Mutating a minibinder against a DUF302 protein

The target was a DUF302 domain-containing protein from Desulfuromonadaceae, possibly just one domain of it. Its binding site was made mainly of helices and loops, with hydrophobic side chains set among charged ones.

Target sequence: MTQAEIYQATTNKTLIDYVAALDGAATRRGFTIHNRGNMAMAETYLAHNLPMPADFDLHMIQVCKPEKSSQSFQANIERAPLMPKFIMVFSKEGATRVRFLAYSKELISALVPGDAQFPESLVQTYAVIREMIDEAL

Starting minibinder, 84 residues: MTLEEFQKELQEAKKQAQEIKKKAKTAEMADLKRKAQNLEFDVARIQSRIKQGEPVSPEEIASATADFRRRQAELQAEYDILTQ

Folding the sequences together gives this model.
Amino acid sequence: MTQAEIYQATTNKTLIDYVAALDGAATRRGFTIHNRGNMAMAETYLAHNLPMPADFDLHMIQVCKPEKSSQSFQANIERAPLMPKFIMVFSKEGATRVRFLAYSKELISALVPGDAQFPESLVQTYAVIREMIDEAL
Amino acid sequence: MTLEEFQKELQEAKKQAQEIKKKAKTAEMADLKRKAQNLEFDVARIQSRIKQGEPVSPEEIASATADFRRRQAELQAEYDILTQ
């Protein structure tokens, strides 16, 4: 039984054009990019004088749906470690690559016990995130 | 300003942002690189809306054009200071 999986997609869009389309798809679904303005990791390493390949362009895209997440935290603050959702976007071998880690219902239930509503609620959010990933390709 | 003129403005802003990103190679320039990245993203967002057929009002065109021209000038001025 698989406890987690990484959703994978590829597009010929440039990374920036893909993330712009992804932001649009997210916005149409009531999601926001929480870390807008700080998605790119290259600037972080540059600020610390850490050497990275010249073409290093990893973006970490934290999406959230504020109306749903506010209700979720009010229902059970112990959900917090599983609430962050990051879509990873990077260039590799001439194409833009997309990666999204999602947990199974069974794993969510085990990690946040006694919360009957959370596993189904979170898996439904994962499905919506996969839809926005695909729409933006 | 027409939609076609606006799209040309968008492409020029995007190109300048991309050039500054390429030239930002020191820790002192990391904040400049982030600002250029943010301008490029904001331009790409409007380009994506246009491709989707979403309306962009004349008021939004005027506001975005003024904002992007200001940020382009600020990027260039900051780059010039940081590189002498």

All structures were predictions, and each verdict on binding was computed from their interfaces, not measured.

The binder made most of its contacts through its second helix, where Phe41 lay against target Val19, Ala20, Asp23, Arg36 and Met39. Each mutant was built on and compared with the template, meaning the best design up to that point.

A27P was predicted to improve binding. Binder Ala27, at the start of the second helix, had rested on target Ala47, whereas the proline met target Asn49 in a loop. Proline is often comfortable at the beginning of a helix, so local rigidity may have helped along with the new contact. This mutant became the template.

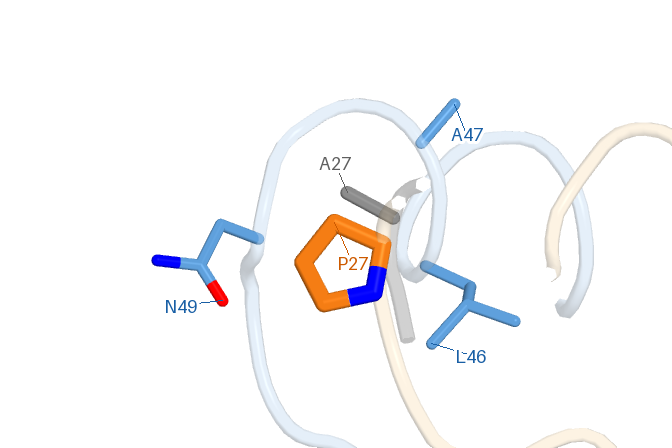
A27P beside target Leu46, Ala47 and Asn49, with the old side chain in gray, the new one in orange and target residues in blue. Each close-up shows one of several predicted models, with close polar atoms joined by dashes; some don't hold up in repeat predictions, and the text doesn't count them.

D42E/R45V also ranked higher and was carried forward. Binder Asp42 had lacked a steady partner, but the longer glutamate formed a salt bridge with target Arg36. Binder Val45 stayed against target Ala20 while giving up the arginine's salt bridge to target Asp23, and binder Asn38 gained a hydrogen bond to the backbone of target Gly37. The gain could not be assigned to either mutation alone.

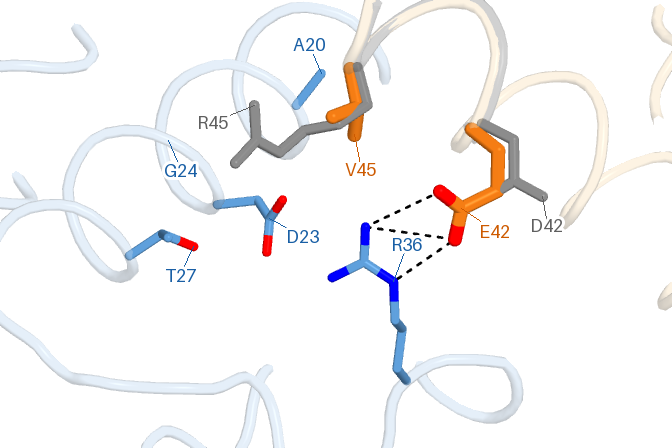
D42E/R45V with target Ala20, Asp23 and Arg36.

Q37S/S48W ranked about level with the template, which was retained. Binder Gln37 had touched target Ala40 and hydrogen-bonded to target His59; serine bonded to target Glu43 instead. At binder position 48, tryptophan extended the contact with target Ala20 to Lys13 and Ala21. Either both changes mattered little or their effects cancelled.

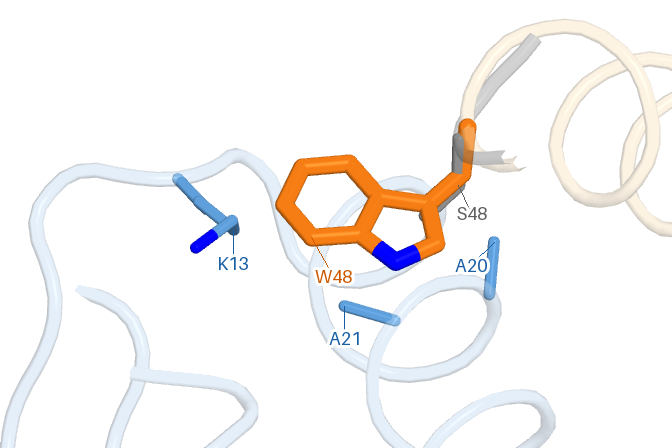
S48W with target Lys13, Ala20 and Ala21.

P27D/F41L was a large predicted loss. The mutant could not be placed on the target with confidence, so there were no new contacts to interpret. It had removed both the proline that met target Asn49 and the aromatic ring at the heart of the site, and either could have contributed.

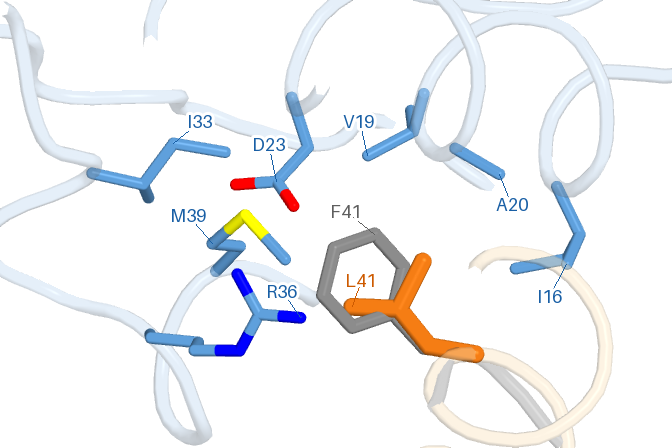
F41L among target Val19, Ala20, Asp23, Arg36 and Met39.

F41Y came out behind in the prediction. Tyrosine kept the phenylalanine's neighbours and added a hydrogen bond to target Asp23, but binder Glu42 lost its salt bridge to target Arg36, and binder Ser48 left target Ala20. Making room for the hydroxyl may have cost more nearby than the new bond returned.

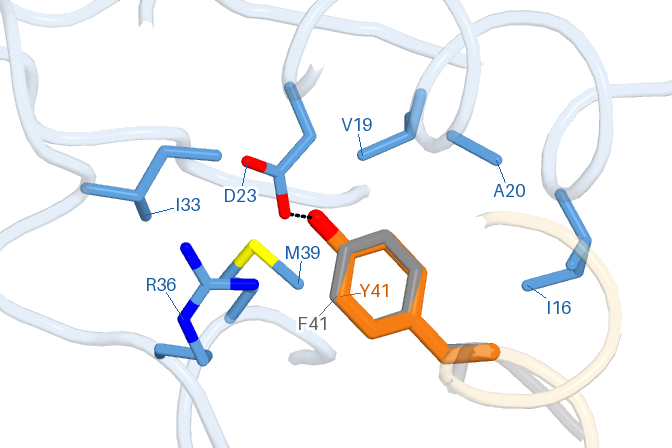
F41Y with target Val19, Ala20, Asp23, Arg36 and Met39.

K14Y was predicted to bind worse. Lys14, on the binder's first helix, had formed a salt bridge with target Asp17, whereas tyrosine only grazed that residue and target Ile16. The neutral ring apparently offered too little packing to replace the charge pair.

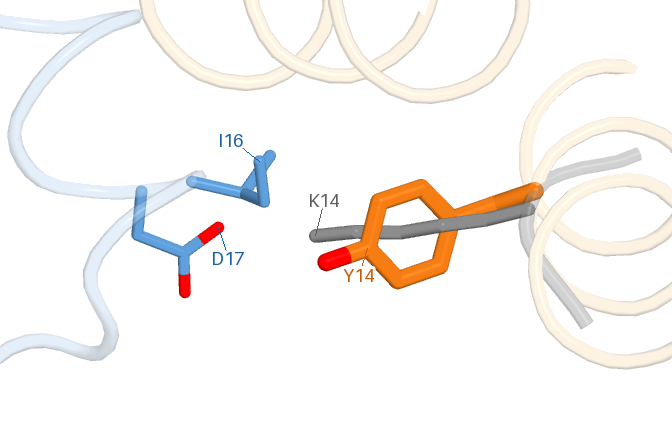
K14Y beside target Ile16 and Asp17.

A30I ranked lower. In the binder's second helix, Ala30 had fitted against target Leu46 and Ala47; isoleucine met Glu43 and Leu46 instead. Binder Arg34 gained a salt bridge to target Glu43, but farther along, binder Asn38 and Ser48 lost their hold on target Gly37 and Ala20, respectively. The bulkier, branched side chain may have nudged the helix out of its close fit.

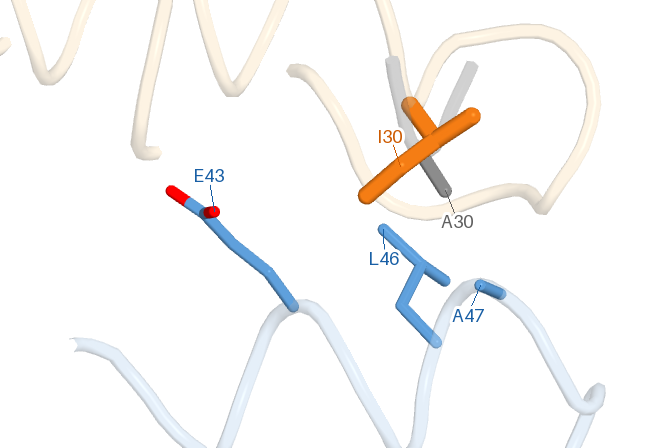
A30I with target Glu43, Leu46 and Ala47.

T26V/F41L fell far behind in the prediction. Position 26, in a binder loop, only brushed target Leu46 with either side chain. Binder Leu41 still reached target Val19 and Ala20 but no longer Asp23, Arg36 or Met39, and binder Ser48 lost its contact with target Ala20. Leucine's smaller footprint seemed the likelier cause, though it was never tested alone.

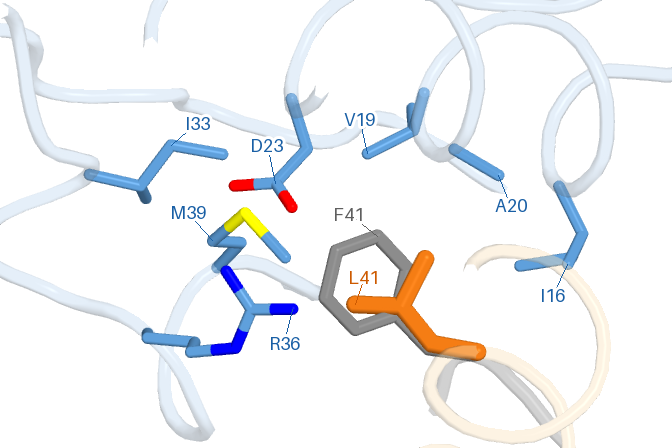
F41L shown against target Val19, Ala20, Asp23, Arg36 and Met39.

K25G/K33E was predicted to impair binding severely. Binder Lys33, in the second helix, had lain along target Glu43 and Leu46, and its replacement put a negative charge close to that glutamate. Binder loop position 25 remained in marginal contact with target Leu46. Elsewhere, binder Pro27 picked up that leucine, while binder Asn38 lost its hydrogen bond to target Gly37. Charge repulsion was a plausible explanation, although glycine might also have loosened the loop.

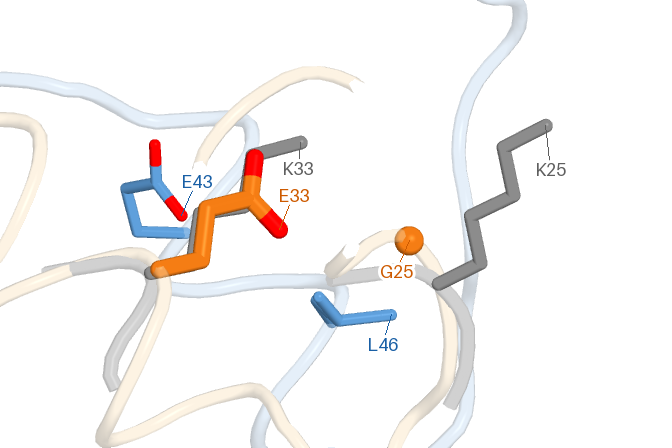
K25G/K33E near target Glu43 and Leu46.

F41K/Q52W ranked far lower, and the prediction gave no reliable arrangement of the complex. Binder Gln52, late in the second helix, had made no consistent contact with the target, so suspicion fell mainly on the exchange of the well-packed Phe41 for a charged residue.

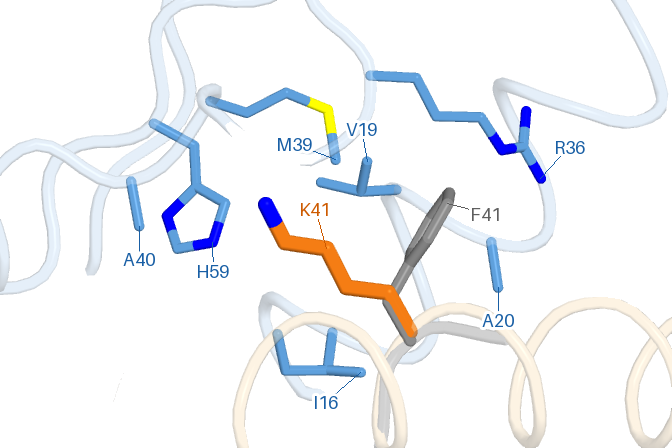
F41K, laid onto the template's pose, with target Val19, Ala20, Arg36 and Met39.

F41K alone was likewise a large predicted loss, again without a trustworthy placement. The lysine was therefore sufficient to do the damage without Q52W. A flexible, positive side chain probably suited neither the hydrophobic surface of target Val19, Ala20 and Met39 nor the neighbouring target Arg36.

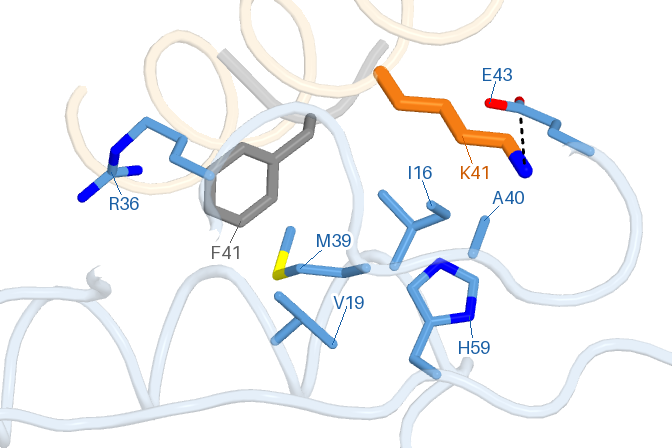
F41K with target Ile16, Val19, Arg36, Met39 and Glu43.

N38D/F41Y was predicted to bind worse. Binder Asp38 lost the asparagine's packing and backbone hydrogen bond at target Gly37. Binder Tyr41 again bonded to target Asp23, and again the contacts of binder Glu42 and Ser48 disappeared. Binder Gln37 traded its bond to target His59 for one to Glu43 and touched target Ile16, while binder Gln52 reached target Arg28, evidently without making up the difference. Since F41Y had ranked lower by itself, the cost of N38D remained uncertain.

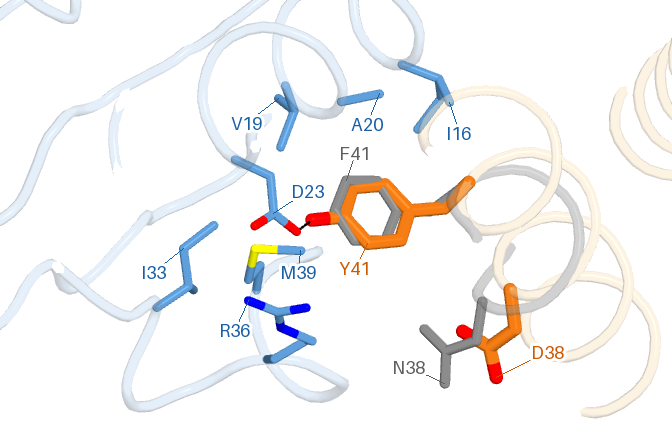
N38D/F41Y with target Ile16, Val19, Ala20, Asp23, Arg36 and Met39.

E54D left the ranking essentially unchanged and was not kept. Glu54, in a binder loop, had formed a salt bridge with target Arg28, which the shorter aspartate scarcely reached. That pairing seemed to contribute little, as is common for salt bridges exposed to water.

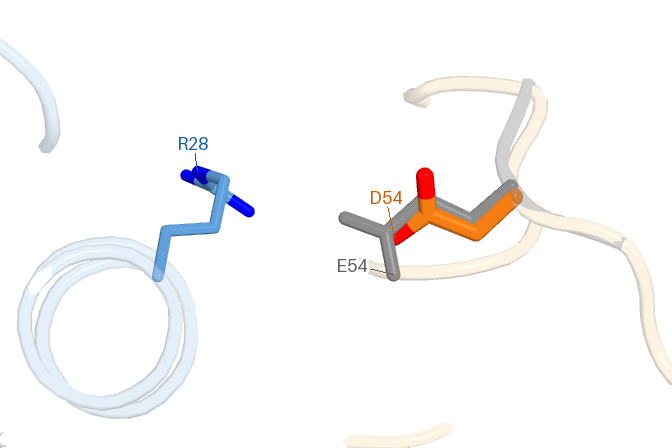
E54D beside target Arg28.

K21R/Q37N came out ahead in the prediction and became the template. On the binder's first helix, Arg21 settled against target Ile16, which lysine had only skimmed. Binder Asn37 preserved the hydrogen bond to target His59 with a shorter side chain, although the contact with target Ala40 went, as did the packing of binder Ser48 on target Ala20. The arginine's closer fit could explain the gain, but the mutations were not separated.

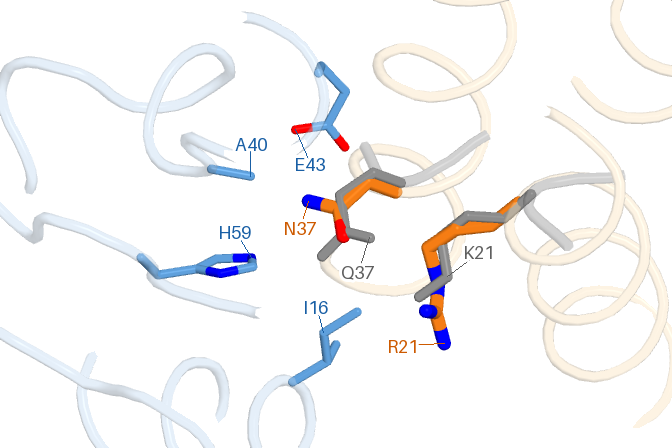
K21R/Q37N with target Ile16, Ala40, Glu43 and His59.

E28P/S48N made no appreciable difference to the ranking, so the template stood. Binder position 28, early in the second helix, had no lasting target contact before or after. Binder Asn48 leaned on target Ala21, where serine had only grazed Ala20 and Ala21. As with the earlier tryptophan mutant, more contact here came with no net benefit.

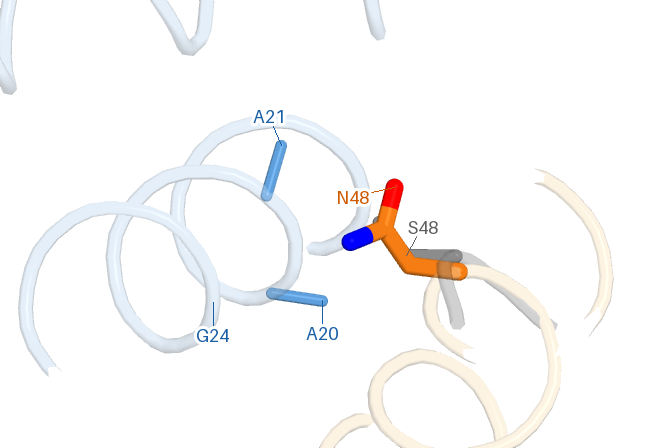
S48N near target Ala20, Ala21 and Gly24.

F41Y, repeated on the newer template, ranked lower. The ring kept its neighbours and the hydroxyl bonded to target Asp23, but the salt bridge from binder Glu42 to target Arg36 was lost. This trade appeared in every Tyr41 mutant, suggesting that the two interactions were hard to accommodate together.

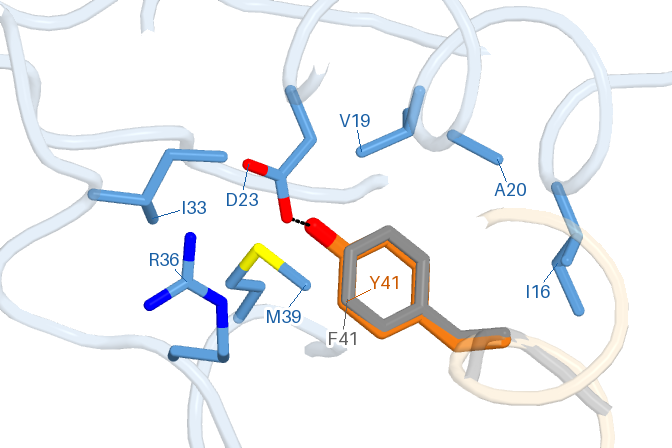
F41Y surrounded by target Val19, Ala20, Asp23, Arg36 and Met39.

The best design overall carried K21R/A27P/Q37N/D42E/R45V. It ranked far higher than the starting binder, and its interface was predicted with confidence.

Final sequence: MTLEEFQKELQEAKKQAQEIRKKAKTPEMADLKRKANNLEFEVAVIQSRIKQGEPVSPEEIASATADFRRRQAELQAEYDILTQ

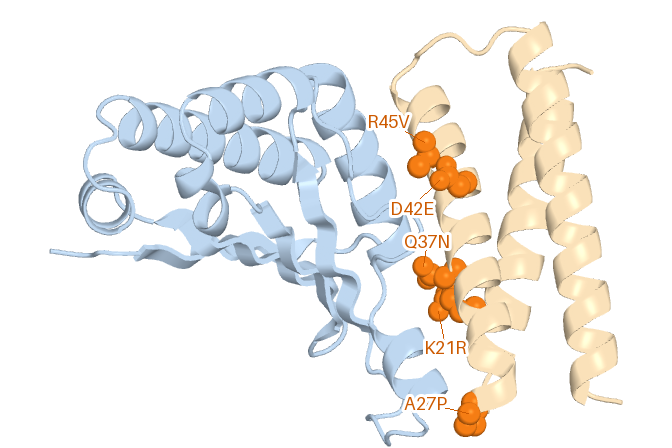
The whole final complex, with the target in pale blue, the binder in pale orange and the side chains that differ from the start as orange spheres.

Above all, the predictions favored phenylalanine at binder position 41, covering the target patch of Val19, Ala20, Asp23, Arg36 and Met39. They also favored proline at binder position 27 near target Asn49, a small alanine at 30 against target Leu46 and Ala47, and a positive lysine at 14 opposite target Asp17. Other preferences emerged only in pairs: binder Glu42 reaching target Arg36 together with Val45 on target Ala20, and binder Arg21 on target Ile16 together with Asn37 bonded to target His59. Binder positions 48 and 54 appeared more forgiving.

The clearest things to avoid, by these predictions, were lysine or even tyrosine at binder position 41, a bulky residue like isoleucine at 30, and loss of the charge pair at 14. On the less direct evidence of double mutants, the predictions also disfavored leucine at 41 and a negative charge at 33 facing target Glu43.